# Variants of a minibinder against a Uma2 family endonuclease

The starting design is a helical minibinder of 63 residues, set against a Uma2 family endonuclease from a Verrucomicrobiota bacterium.

Target sequence: MSTLTQPPPVHFNAVRRFTIEEYYRLVEAGILEEDARVELLDGQIIPMSPIGPRHEWLVRQLRRALEPQQHGRFETDKGRPLPVPDHDEPEPDLLLYRPGAADPQHHVRPADVFLVVEVSQTSLDHDLGFKANLYQRAKIPEYWVVALEHNHLHVFTLAGDRYKTRIVREGKVSPQTFPDVEIDVAALFAGA

Starting design: MTKEEIDAMIIADIRKAFTRLIVKSEKGELSQVTLNQLIAEFLEVSKGGDLQAFKEKLESYLQ

Predicted starting complex, target first:
Amino acid sequence: MSTLTQPPPVHFNAVRRFTIEEYYRLVEAGILEEDARVELLDGQIIPMSPIGPRHEWLVRQLRRALEPQQHGRFETDKGRPLPVPDHDEPEPDLLLYRPGAADPQHHVRPADVFLVVEVSQTSLDHDLGFKANLYQRAKIPEYWVVALEHNHLHVFTLAGDRYKTRIVREGKVSPQTFPDVEIDVAALFAGA
Amino acid sequence: MTKEEIDAMIIADIRKAFTRLIVKSEKGELSQVTLNQLIAEFLEVSKGGDLQAFKEKLESYLQ
């Protein structure tokens, strides 16, 4: 019997895998509203859960911690689509990316991203599994999962082709690209 | 009304149905597999299929 890492049988994949181009065509046709709360994940259109106040508060606190320390070296946005050709367009809760990478004609590309952050309340297994693999394939150099229900932070850093992971409960954490940018982990959760 | 105008009205109704089906799927009331099968079917129907019949199919999932 094959290992769990093998792709599923053909009958399991009977549902069409949408490309990003087809996904945008669905928006152009008006079938998906531009503000629809969905992501394209492994070619499947996946509805997102509503954003609760604790989730929204934590994203706000992260931006308030990061933005004063930017000094022109990165930009940060919340809820921004991140196309990962050919079959993925997640909407991570927060991105740090190269200044000037976003413009009116283009979403930020994976090559321009320093850090992806997902704030996880009820989706922890998905964010630690499927999404971590997605961002690893996209060569995102660093990925954080803020585990709201556990009051800790999972930090994934790309070493070669694979993420290494660690958990941070307290003290300071910095994006590896910006070691002077400090975030107090306990303080993030204290107001949440 | 032209066929193009009729099709546009039907597509507007299909959009409204998909908005509601996405909400049902998020709530666990419609499987993600079924949602994605319906969206894929729309892409094929939009190439010259029976839009009205497809709209009625979508509406059956909303009852």

All structures and rankings here are computed predictions of the interface, untested by experiment.

Two binder helices meet the target. On helix 1, Arg15 and Phe18 lie against the target's Gly30–Glu33 loop, with Arg15 hydrogen bonding to the Gly30 backbone, while Ile22 and Glu26 reach target Pro47. On helix 2, Asn36 hydrogen bonds to the backbone of Ile45 in a target strand. Binder Ile39 and Leu43 cover target Phe18 and Leu26, and binder Glu44 forms a salt bridge with target Arg16. Each mutant is made from the best design so far and compared with it, and only replacements that raise the ranking are kept.

Mutant 1. Asn36His ranks far lower. The histidine touches target Phe18 and hydrogen bonds to Gln44, but the bond to the Ile45 backbone is gone, and binder Ile22 leaves target Val38 and Pro47. The ring probably cannot meet the strand as the small amide does.

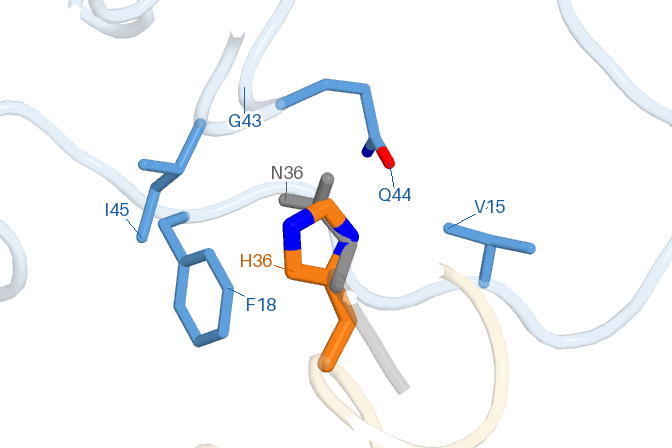
Asn36His, with the old side chain gray, the new one orange and target residues, including Phe18, Gln44 and Ile45, blue. Each close-up shows one of several predicted models, with close polar atoms joined by dashes; a bond that most other predictions lack is treated as absent in the text.

Mutant 2. Phe18Tyr + Asn36Glu is far inferior by the score. No reliable pose is predicted, so the new contacts are unknown. Glutamate lacks the amide hydrogens that asparagine can offer a backbone, and tyrosine adds a hydroxyl near nonpolar target Ile31; either could contribute.

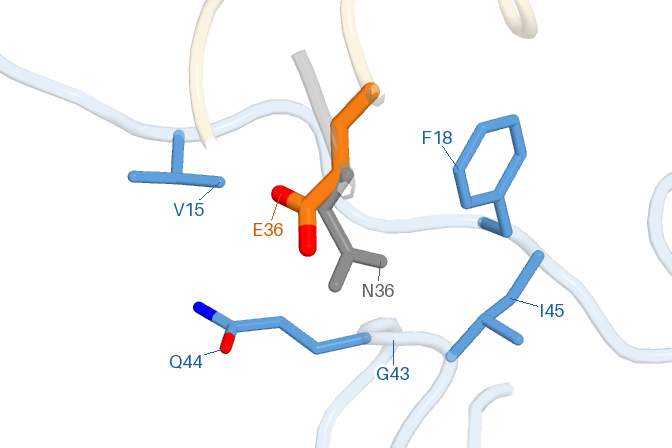
Asn36Glu beside target Phe18, Gln44 and Ile45.

Mutant 3. Arg15Asn + Thr19Tyr ranks much lower, and the binder's placement becomes uncertain. Asparagine may be too short to hold the target's Gly30 loop, or tyrosine too bulky where threonine only grazes target Glu33.

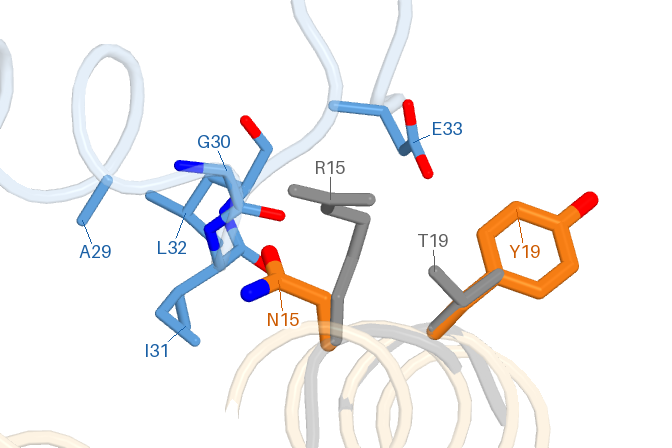
Arg15Asn + Thr19Tyr, laid onto the earlier design's pose, by target Ala29 through Glu33.

Mutant 4. Ser25Tyr is much inferior by the score. On helix 1, tyrosine rests on target Pro47, which serine hardly reaches, but binder Arg15 loses its backbone hydrogen bond and its contacts with target Ile31 and Glu33. Bulk here may disturb the seating of the helix.

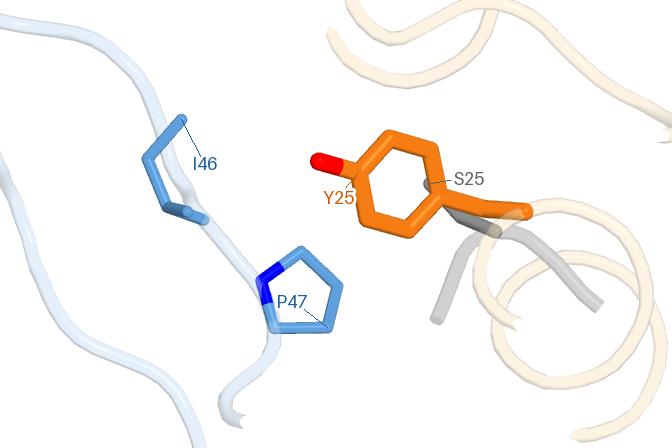
Ser25Tyr next to target Ile46 and Pro47.

Mutant 5. Asn36Met + Gln37Trp ranks far lower and yields no dependable pose. Methionine cannot reproduce the amide's bond to target Ile45, and tryptophan needs more room than the glutamine lying on target Val15. Their effects cannot be separated.

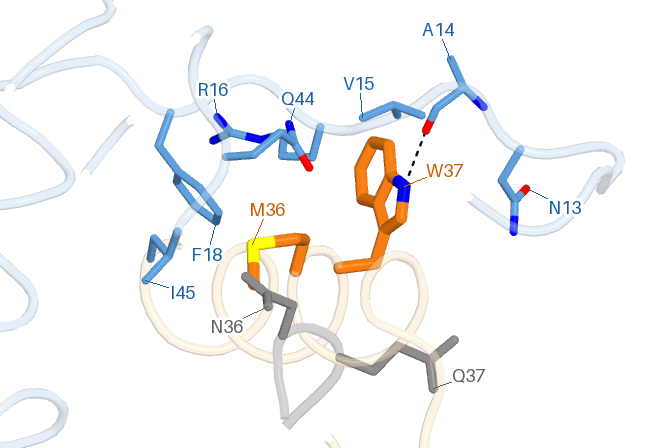
Asn36Met + Gln37Trp among target Val15, Phe18, Gln44 and Ile45.

Mutant 6. With Arg15Ala + Asn36Val, the design ranks far lower. Alanine keeps only target Gly30, and valine touches target Phe18 instead of the strand. Both backbone hydrogen bonds disappear and the binder shifts, taking its Ile22 and Glu26 off target Pro47.

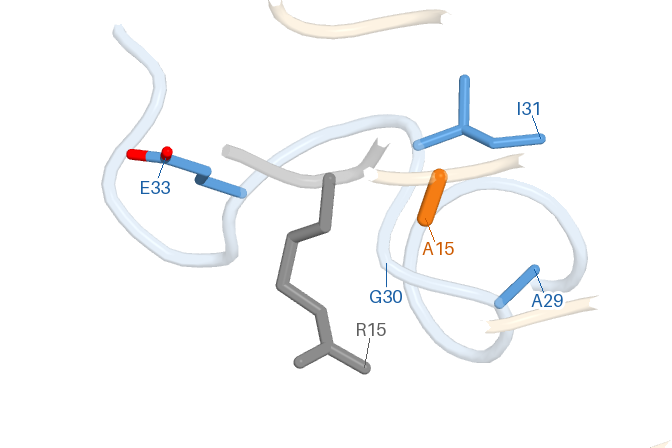
Arg15Ala near target Gly30, Ile31 and Glu33.

Mutant 7. Asn36Tyr is far inferior by the score. This single replacement leaves the binder without a trustworthy pose, which suggests that the fit of asparagine against target Gln44 and Ile45 helps position the whole interface.

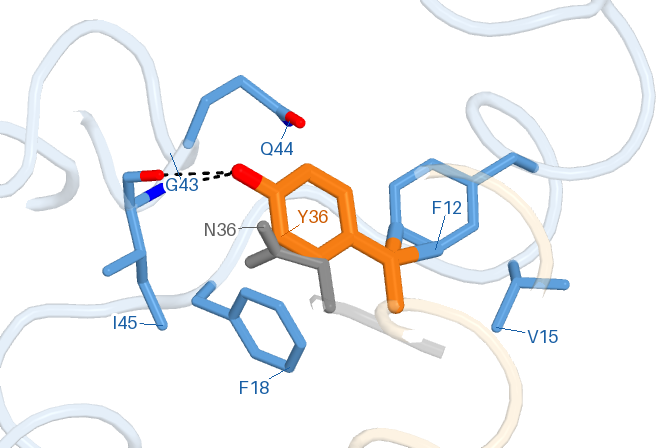
Asn36Tyr with target Phe12, Phe18, Gln44 and Ile45.

Mutant 8. Ile39Thr ranks lower. Threonine touches the same target residues, Phe18, Leu26 and Ile45, but probably fills their hydrophobic pocket less well while bringing a hydroxyl into nonpolar surroundings.

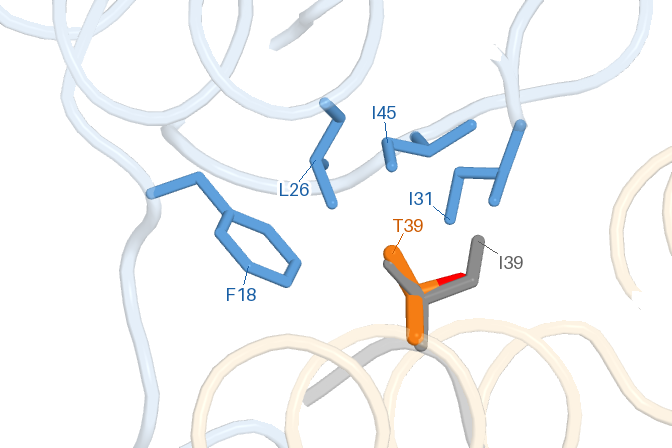
Ile39Thr among target Phe18, Leu26, Ile31 and Ile45.

Mutant 9. By the score, Arg15Val is inferior. Valine stays against target Gly30 and Ile31 but gives up the backbone hydrogen bond and the contact with Glu33. Losing a polar link to this loop is a plausible cost.

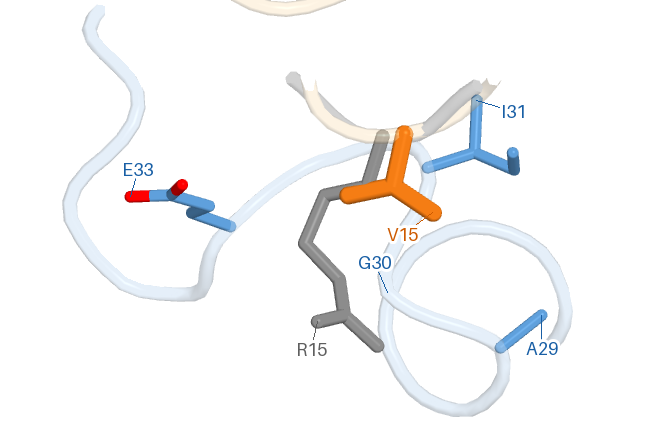
Arg15Val beside target Gly30, Ile31 and Glu33.

Mutant 10. Ser25Ala + Leu43Met ranks higher, and both replacements are carried forward. Alanine, like serine, only brushes target Pro47. Methionine keeps leucine's contacts with target Phe18 and Leu26 and extends to Arg16 and Glu22. Binder Thr19 gains a hydrogen bond to target Glu33, while binder Arg15 loses its bond to target Gly30. Methionine's reach may help, but neither replacement is tested alone.

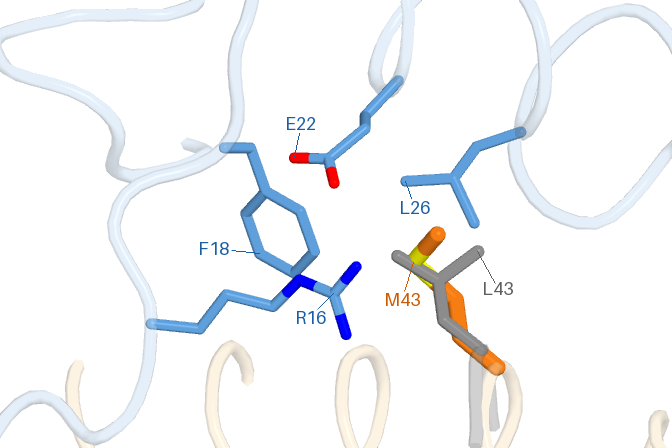
Leu43Met among target Arg16, Phe18, Glu22 and Leu26.

Mutant 11. Ala25Leu + Phe42Ala is inferior by the score. Leucine makes fuller contact with target Pro47, alanine still touches target Ile31, and binder Glu26 loses target Pro50. Bulk at position 25 may again be unwelcome, though the paired replacement leaves the cause open.

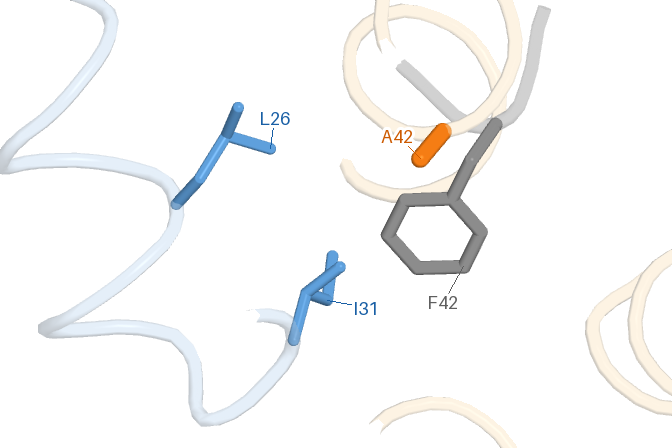
Phe42Ala near target Leu26 and Ile31.

Mutant 12. Phe42Gly is superior by the score and joins the best design so far. Removing the ring from helix 2 nearly ends this position's contact with target Ile31. However, binder Ile11 now meets target Gly30, and binder Arg15 regains the Gly30 backbone bond and touches target Leu32. Glycine usually destabilizes helices, but the space may let helix 1 settle against the loop.

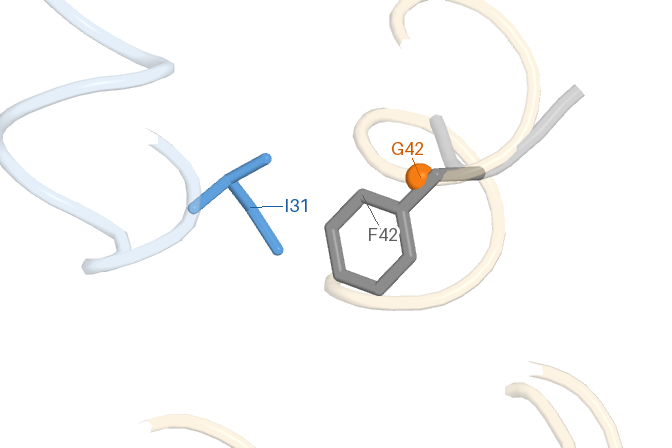
Phe42Gly beside target Ile31.

Mutant 13. Gln32Val + Ile39Phe ranks higher, and both are kept. Valine only skims target Ile46 and Pro47, where glutamine makes firmer contact. Phenylalanine retains target Phe18, Leu26 and Ile45 and adds Ile31 and Leu32. Better filling of the hydrophobic pocket is a reasonable inference, although the valine's share is unknown.

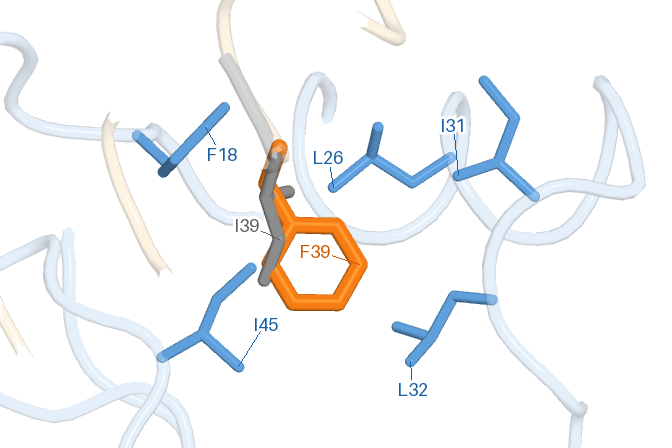
Ile39Phe among target Phe18, Leu26, Ile31, Leu32 and Ile45.

Mutant 14. Glu5Lys + Met43Leu ranks about level and is not kept. Position 5, on helix 1, has no lasting target contact in either form. Leucine trades target Phe18 for Arg25 while holding Glu22 and Leu26, so methionine seems to have no special advantage here.

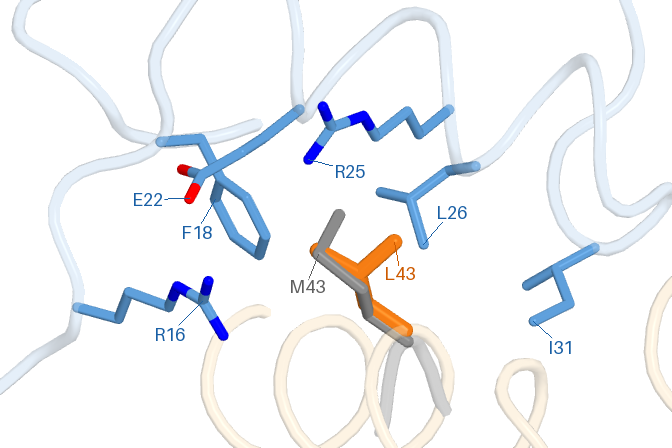
Met43Leu with target Phe18, Glu22, Arg25 and Leu26.

Mutant 15. Val32Ile + Asn36Leu is far inferior by the score, with no clear placement on the target. Leucine is close to asparagine in shape but cannot make its hydrogen bond to target Ile45. That loss seems a likelier cause than the modest enlargement at position 32.

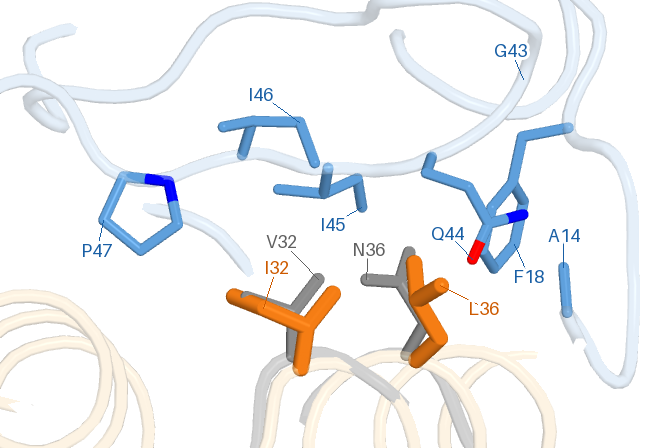
Val32Ile + Asn36Leu, laid onto the earlier design's pose, by target Gly43 through Pro47.

Mutant 16. Arg15Ser + Leu51Tyr leaves the ranking essentially unchanged and is set aside. Arginine's broad loop contact, including the Gly30 backbone bond and a salt bridge to target Glu33, gives way to a serine hydrogen bond with Glu33. Position 51, on helix 3, makes no steady contact either way. A small polar link to the loop may suffice.

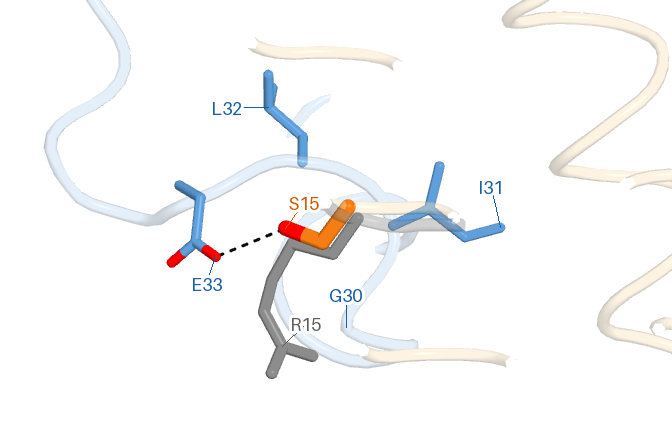
Arg15Ser next to target Gly30 through Glu33.

Mutant 17. Val23Phe is about equal by the score and is not retained. Neither side chain at this helix 1 position engages the target consistently, so the ring presumably has nothing to add.

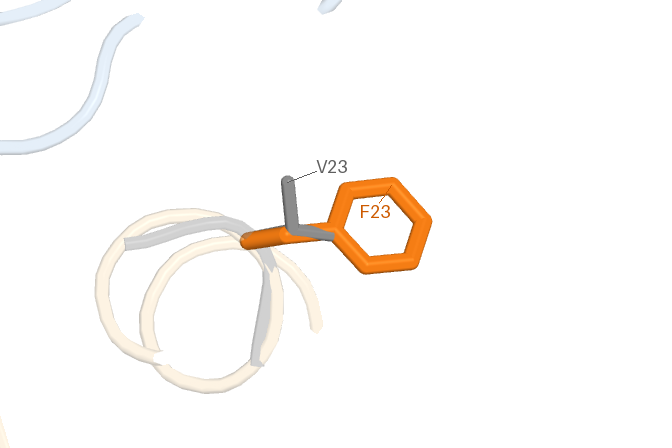
Val23Phe, with no target residue close enough to draw.

The best design overall is mutant 13, which carries Ser25Ala + Gln32Val + Ile39Phe + Phe42Gly + Leu43Met. It ranks far higher than the start, and its interface is predicted with confidence.

Final design: MTKEEIDAMIIADIRKAFTRLIVKAEKGELSVVTLNQLFAEGMEVSKGGDLQAFKEKLESYLQ

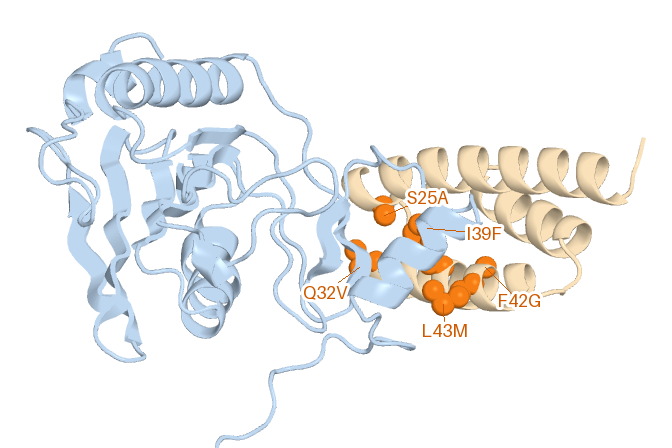
The final complex, with the target pale blue, the binder pale orange and the side chains that differ from the start as orange spheres.

## What the target wants from a binder

Above all, the predictions favor asparagine at binder position 36, hydrogen bonded to the backbone of target Ile45. Every mutant that replaces it ranks far lower, although only histidine and tyrosine are tested alone. Nearby, they favor a large hydrophobic side chain at binder position 39, in the pocket lined by target Phe18, Leu26, Ile31, Leu32 and Ile45, with methionine or leucine at binder position 43.

At binder position 15, the predictions lean toward a side chain that hydrogen bonds to the target's Gly30–Glu33 loop, such as arginine or, in the final background, serine. Binder Ile22, Glu26 and Leu35 around target Pro47, and the salt bridge from binder Glu44 to target Arg16, also support the modelled interface but are never varied.

The predictions favor small side chains at binder positions 25 and 42, with glycine outranking phenylalanine at 42. They argue against bulk at 25, a small polar residue at 39, a nonpolar one at 15 and, most strongly, losing the amide at 36.